The target is a fluoroacetyl-CoA-specific thioesterase-like domain-containing protein from Actinomycetota.

Target sequence: MTVETGMRGEATLVVTEADTACALGSGDIDVLGTPRLIALCEEATMAALVGSLEANSSSVGMRIRVDHLQPTPVGAQVSAEATLEKIDGRRLTFTVSVSDSGGLVAAGKITRVLIDRDKFMGKCCSTN

Starting binder: SDEDRERDAQRLVSEVRRLSRLADRLGDSRVRRRFIDRLHRIAIDYVENEGRDAERYLALLAGERRRIERAVRR

The two are predicted to dock like this:
């Protein structure tokens, strides 16, 4: 399979109480927590790669730079979009944006690293 | 100042949101999609520039506003 720039992915969330900053422990306000928004962005980057990786390959997050620019209340829907912009060896750089019904909520970039599943897990979980 | 940068970020986000709603008048189309992509690119670049030079990005949005307005009027 071939990974190429311009690949796009999406992910959508209807915000629940479990997704709030308060519930996640990342703040004390009952709005969509930034950690959950970032996870949604990563879901979009994974969706962009669907069908483009070999079965023994995957990717892991490495760098996240996203500004959370608008709050989102419980019950509202947000969608993240990711576009693969740059391929530098095994590093894949995506632009990401998140929107609600009124438009932009967050914007930034995410870098993922292509990995071989067995080698990655072997290094992570092995004992010498 | 930090207050100025926060005000600038909110100005930029509000304008991107406003222009997105204006572009929605074009319907579900490739033209609308291209406008949305360009608006979001400006916001992404602003974020990558650490929220500096807001007037530069607001000027880019003003150019996009004129293009969207022309497309909506037809």
């Amino acid at each position: 399979m071939t990974v190429e720039t311009g690949m796009r992915g999406e992910a959508t969330l209807v915000v629940t109480e479990a997704d709030t900053a308060c519930a996640l422990g990342s703040g004390d306000i009952d709005v969509l927590g930034t950690p959950r928004l970032i996870a949604l962005c990563e879901e979009a980057t994974m969706a962009a790669l669907v069908g483009s990786l070999e079965a023994n390959s995957s990717s892991v997050g490495m760098r996240i730079r996203v500004d959370h620019l608008q709050p989102t209340p419980v019950g509202a829907q947000v969608s993240a979009e990711a576009t693969l912009e740059k391929i530098d060896g095994r590093r894949l750089t995506f632009t990401v944006s998140v929107s609600d019904s009124g438009g932009l909520v967050a914007a930034g970039k995410i870098t993922r690293v292509l990995i071989d599943r067995d080698k990655f897990m072997g290094k992570c979980c092995s004992t010498n | 100042s930090d207050e100025d940068r926060e005000r600038d970020a909110q100005r930029l986000v509000s304008e991107v949101r406003r222009l997105s709603r204006l572009a929605d008048r074009l319907g579900d189309s490739r033209v609308r999609r291209r406008f949305i992509d360009r608006l979001h690119r400006i916001a992404i670049d602003y974020v990558e520039n650490e929220g500096r030079d807001a007037e530069r990005y607001l000027a880019l949005l003003a150019g996009e506003r004129r293009r969207i307005e022309r497309a909506v009027r037809r």

All structures and effects on binding are computed predictions, not measurements.

## Design 1

With R17M+H40D+E48R in place, the binder is predicted to fall far below the parent sequence, the best design so far (here, the starting binder). No reliable complex emerges. In the parent, binder R17 pairs with target D100 and hydrogen-bonds to the backbone of G103 and L104, which methionine cannot do. Binder H40 also bonds to target S97, and E48 rests against target K109, so the cause could lie at any of these sites.

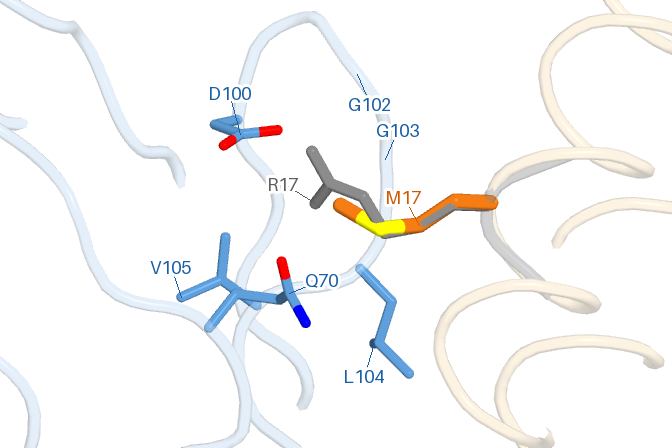
R17M, overlaid on the parent's pose, near target D100, G103 and L104, with the old side chain gray, the new one orange and target residues blue. The close-ups each come from a single predicted structure, whose polar contacts are dashed; only those that persist from model to model count as bonds in the text.

## Design 2

Against the target, Q10L+R17Y+A43V is predicted to perform far worse than the parent sequence and cannot be placed reliably. Leucine cannot reproduce binder Q10's hydrogen bonds to target Q70 and the L69 backbone, and tyrosine lacks R17's charge. Valine adds bulk where A43 grazes target L104 and A107.

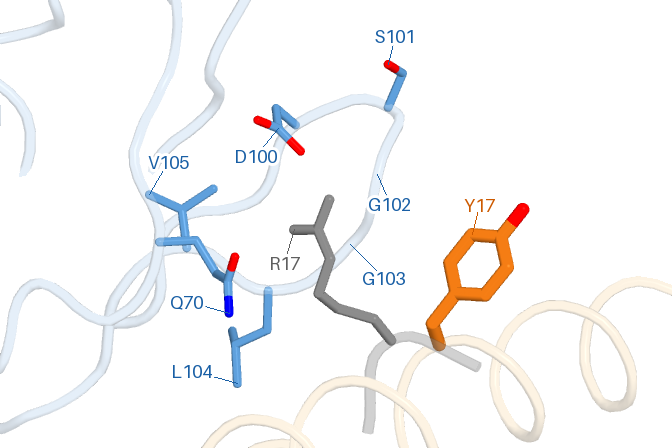
R17Y near target Q70, D100 and L104.

## Design 3

Predicted engagement of the target by V16Y+R21T+R33Q wanes sharply, leaving the binding position uncertain. Tyrosine may be too large for binder V16's place against target L104. Threonine may fall short of the target G102 backbone that R21 reaches, and glutamine cannot keep R33's salt bridge to target E81.

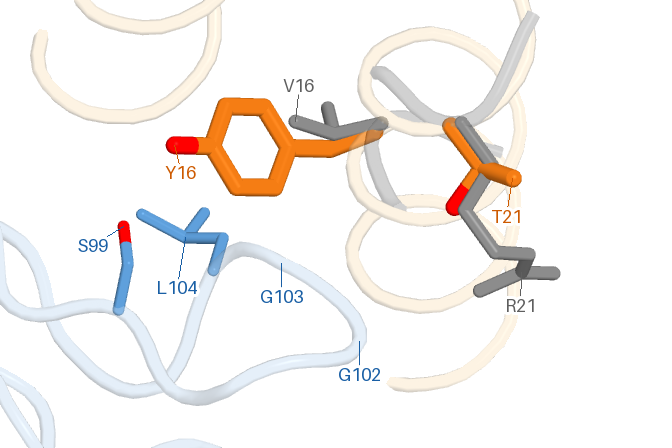
V16Y and R21T, overlaid on the parent's pose, near target G102 and L104.

## Design 4

The predicted affinity conferred by H40R+A43R+E48Q trails that of the parent sequence by a wide margin, with no dependable complex. Binder H40 and A43 both lie by target L104, and two long, charged arginines plausibly crowd this hydrophobic spot. Glutamine also removes E48's charge beside target K109.

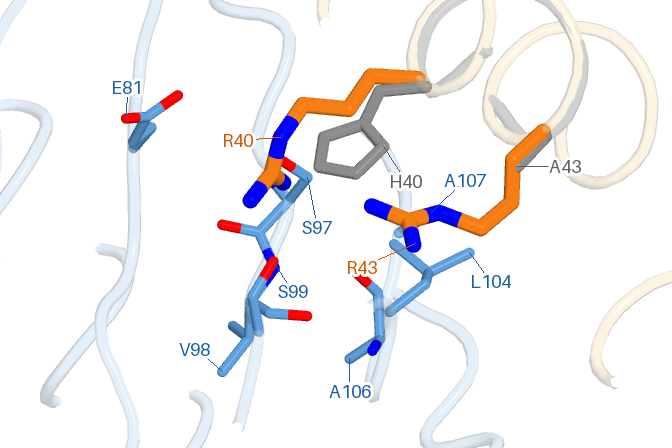
H40R and A43R, overlaid on the parent's pose, near target S97, L104 and A107.

## Design 5

If the binder acquires Q10R+E50G, the complex is expected to be less stable. Binder Q10's hydrogen bonds to target L69 and Q70 disappear, and arginine finds no lasting partner. Binder position 50 only brushes target R65 before and after, so the lost bonds are the likelier cause.

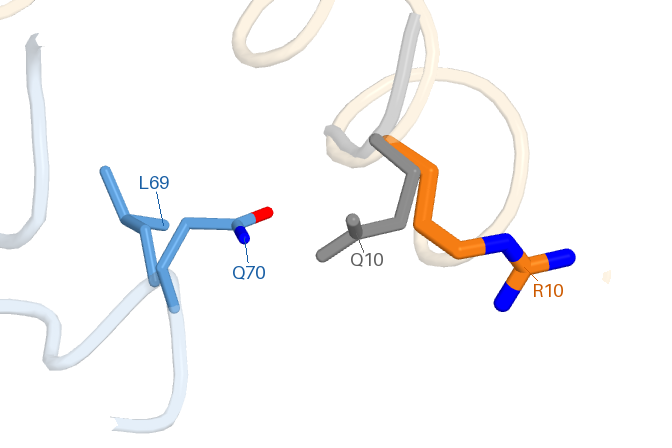
Q10R near target L69 and Q70.

## Design 6

Carrying R33T+I44M, the binder is predicted to bind much less readily. Binder T33 gives up the salt bridge to target E81. M44 keeps target T95 but moves from K109 toward V96 and S97, while binder H40 loses its hold on S97. The longer methionine may be displacing the histidine.

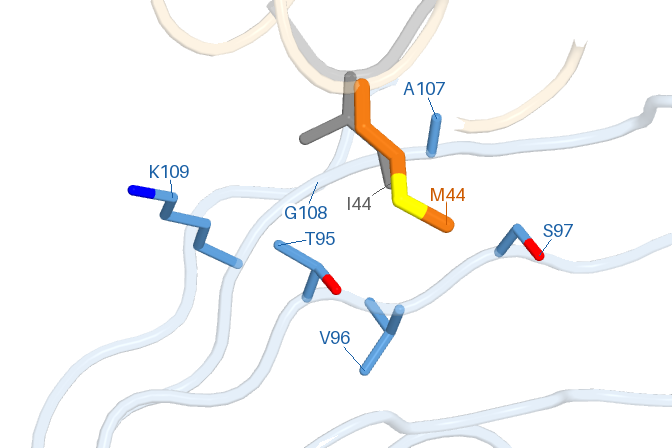
I44M near target T95, V96, S97 and K109.

## Design 7

With R33M+H40R+R41Y in place, the binder is predicted to underperform the parent sequence badly. Binder M33 loses target E81. R40 takes over that salt bridge but sits near the like charge of target R8 and forfeits both the S97 hydrogen bond and the L104 contact. Binder Y41 trades a salt bridge with target E85 for a hydrogen bond and packing against E85 and T95. The new contacts apparently do not repay the losses.

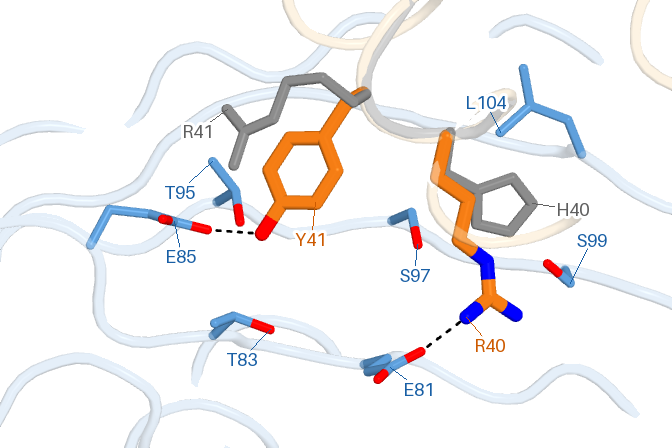
H40R and R41Y near target E81, E85, T95 and S97.

## Design 8

Against the target, I44F+V47M is predicted to perform far worse than the parent sequence, without a credible binding position. Binder I44 lies against target T95 and K109, and V47 against D67 and A107. Both replacements stay hydrophobic but are larger, suggesting that these strands leave little spare room.

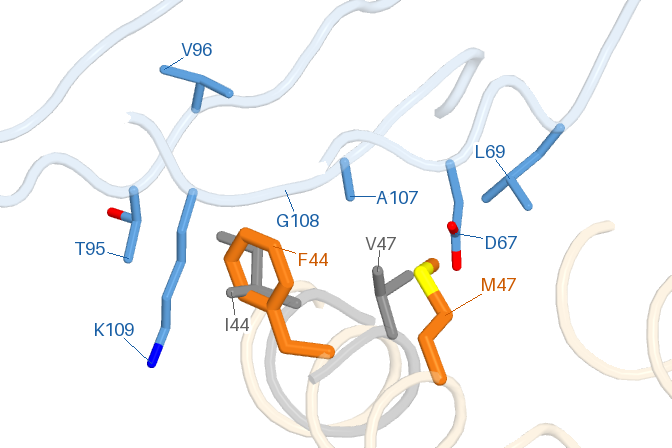
I44F and V47M near target D67, T95, A107 and K109.

## Design 9

Modelled engagement by R17V+D37E+R41Q drops steeply, and the complex is no longer well defined. The parent's R17, D37 and R41 form salt bridges with target D100, R8 and E85, respectively. Two charges vanish and the third moves to a longer side chain, so all three pairings are at risk.

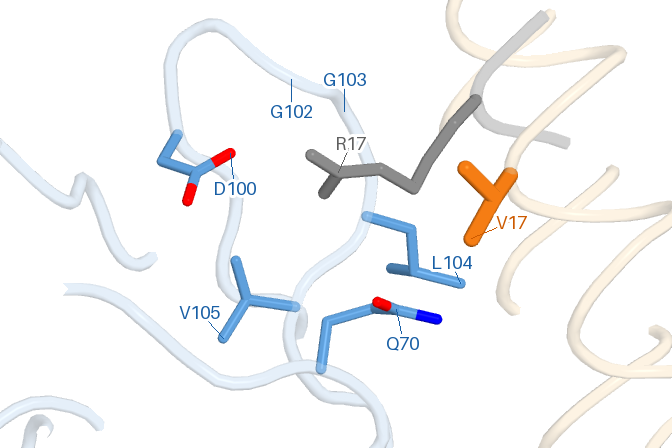
R17V near target D100, G103 and L104.

## Design 10

The predicted affinity of R17E+I44E+E48D lies far below that of the parent sequence, with no trustworthy placement. Binder E17 would bring a negative charge to target D100, replacing attraction with repulsion. E44 puts a charge where isoleucine covered target T95, and D48 has less reach toward K109.

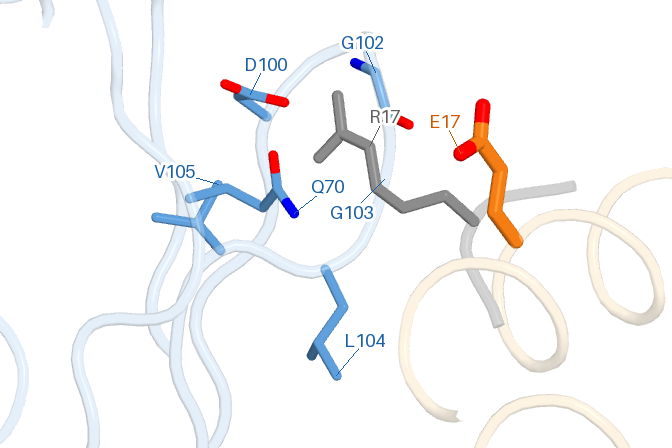
R17E near target Q70, D100 and L104.

## Design 11

If the binder acquires R33S+I44V+E48S, the complex is expected to be about as stable as before, and the parent sequence is kept. Binder S33 loses target E81, V44 retains T95 but not K109, and S48 only skims K109. The lost contacts thus seem dispensable, although R33's departure also relieves a repulsion from target R8. In hindsight, this points toward I44M as the problem in design 6.

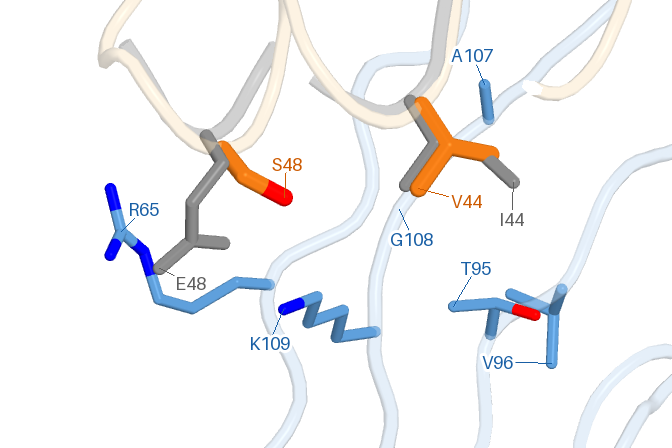
I44V and E48S near target T95 and K109.

## Design 12

Carrying Q10F+D37Q, the binder is predicted to bind less readily. Binder F10 forms nothing lasting in place of the hydrogen bonds to target L69 and Q70. Q37 merely grazes target R8, where aspartate made a salt bridge. Either loss could be responsible.

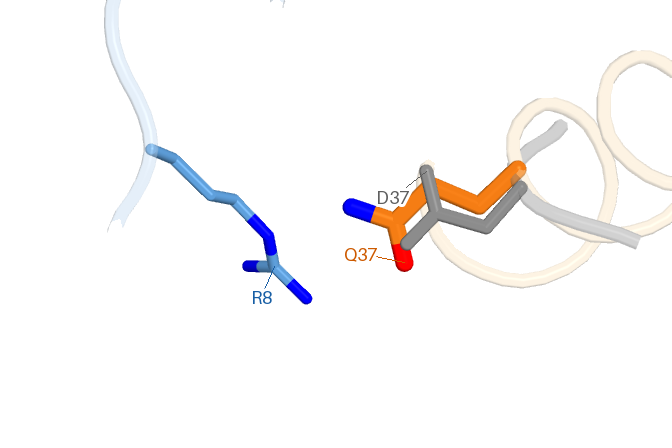
D37Q near target R8.

## Design 13

With E6A+V16A+G63A in place, the binder is predicted to outperform the parent sequence and becomes the new parent. The contacts do not explain this: binder positions 6 and 63 stay clear of the target, and A16 touches target L104 more lightly than valine did. Alanine favors helices, so the binder's own fold may benefit.

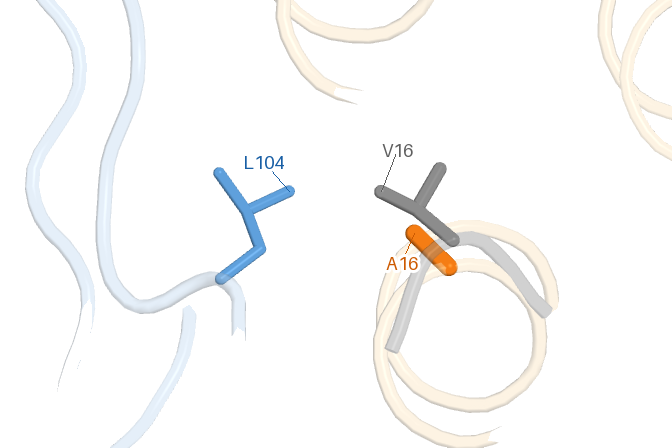
V16A near target L104.

## Design 14

Against the target, A9R+L12F is predicted to perform better than the parent sequence, and both replacements are carried forward. Binder R9 lies against target L69, which alanine only brushed, and F12 newly grazes L104. Binder R21 regains its hydrogen bond to the target G102 backbone, while V13 and H40 lose contact with L104. Better coverage of L69 by arginine's long aliphatic stem may contribute.

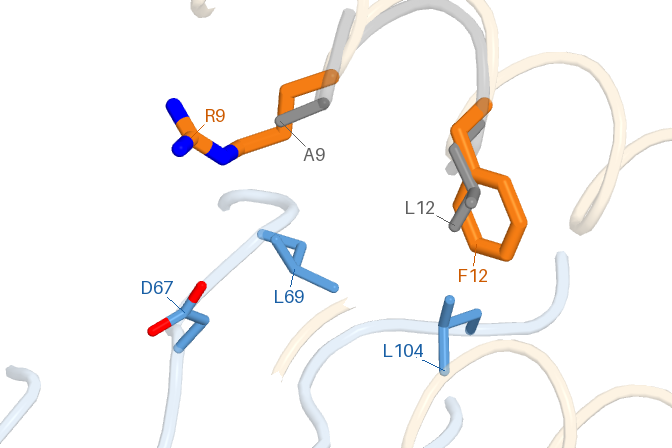
A9R and L12F near target D67, L69 and L104.

## Design 15

Predicted engagement by D37H+I44V+E50D weakens. Binder D50 preserves the salt bridge that E50 now makes with target R65, and V44 keeps T95 while adding K109. Binder H37 still touches target R8 but without a salt bridge, the likeliest cost and one shared with design 12.

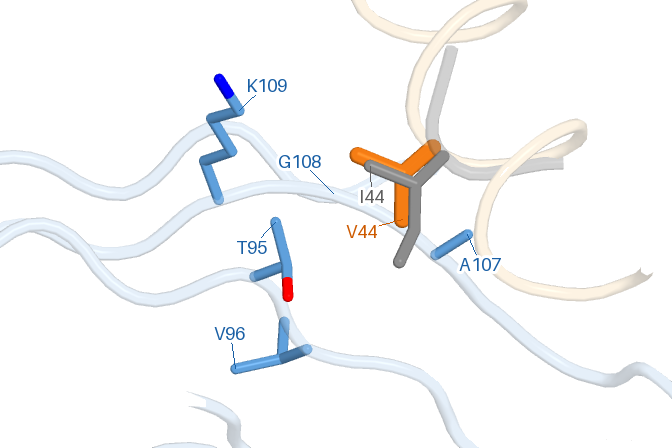
I44V near target T95 and K109.

## Design 16

The predicted affinity conferred by R33H+V47Y falls well short of that of the parent sequence, and no convincing complex forms. In this parent, binder R33's only notable neighbor is the like-charged target R8. Suspicion therefore falls on tyrosine, which probably overfills V47's place against target D67 and A107.

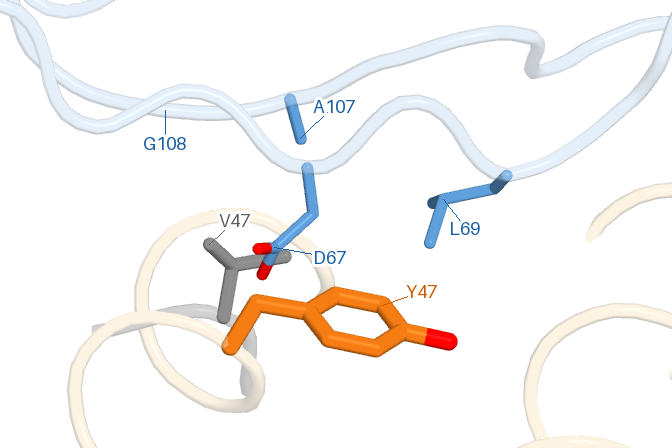
V47Y near target D67 and A107.

## Design 17

If the binder acquires R21Q+L39V+R74Q, the complex is expected to be more stable, making this the new parent sequence. Binder Q21 keeps arginine's packing and backbone hydrogen bond at target G102, so that contact needs no charge. Binder positions 39 and 74 remain off the interface, while A16 settles against target L104. That modest change does not reveal which replacement helps.

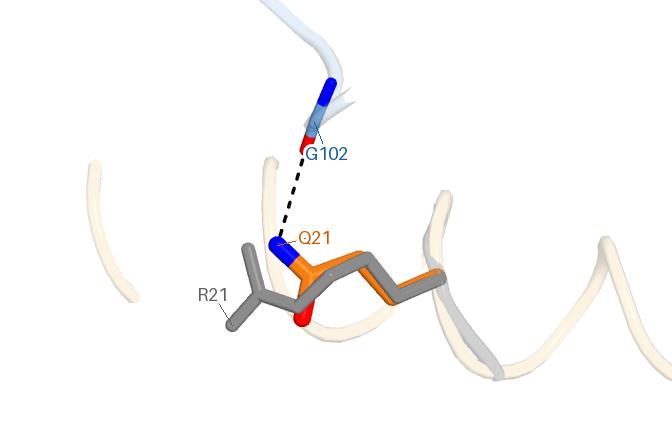
R21Q near target G102.

## Design 18

Carrying R9L+V13L+D24V, the binder is predicted to bind far less readily and has no reliable position on the target. Binder R9 and V13 both lie against target L69, and leucines may fit that spot poorly despite being hydrophobic. Valine, a weak helix former, also replaces D24 near target S101.

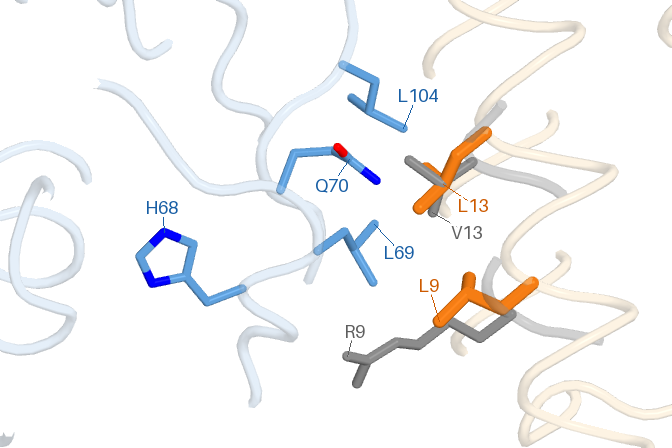
R9L and V13L near target L69, Q70 and L104.

## Final design

Design 17 is the best overall, with a confidently modelled interface and predicted binding far better than at the start. It carries E6A+A9R+L12F+V16A+R21Q+L39V+G63A+R74Q.

Final binder: SDEDRARDRQRFVSEARRLSQLADRLGDSRVRRRFIDRVHRIAIDYVENEGRDAERYLALLAAERRRIERAVRQ

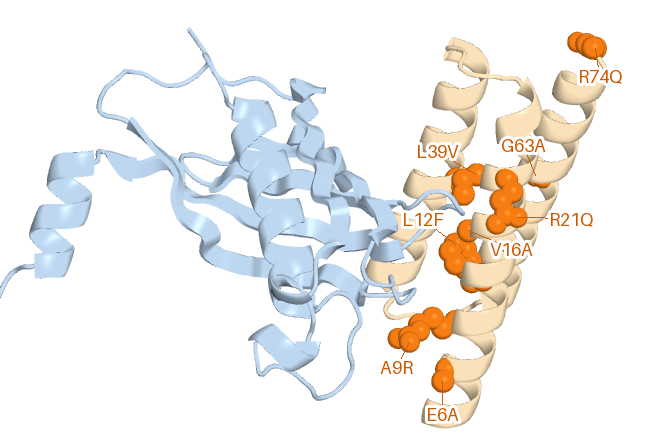
The final complex, with the target pale blue, the binder pale orange and side chains that differ from the start as orange spheres.

## What the predictions favor

Replacements always come in groups, so preferences at single positions are inferences. On the binder's first helix, the predictions favor R17, which ties together target D100 and the G103 and L104 backbone; every design replacing it fares far worse. They also favor a hydrogen-bond donor at 21 that reaches target G102, a small residue at 16 against L104, and R9 and V13 against L69. Q10 is worth keeping, although its bonds are absent from the final complex.

On the second helix, the favored residues are H40 for target S97 and L104, and compact hydrophobic A43, I44 and V47 for L104, T95 and A107. Around them, binder D37 pairs with target R8, R41 with E85, and E48 and E50 with R65. Binder R33 pairs with target E10 and E81, but it and E48 appear more replaceable.

The changes to avoid are added bulk at binder positions 16, 40, 43, 44 and 47, loss of the charge at 37, and any substitute for R17.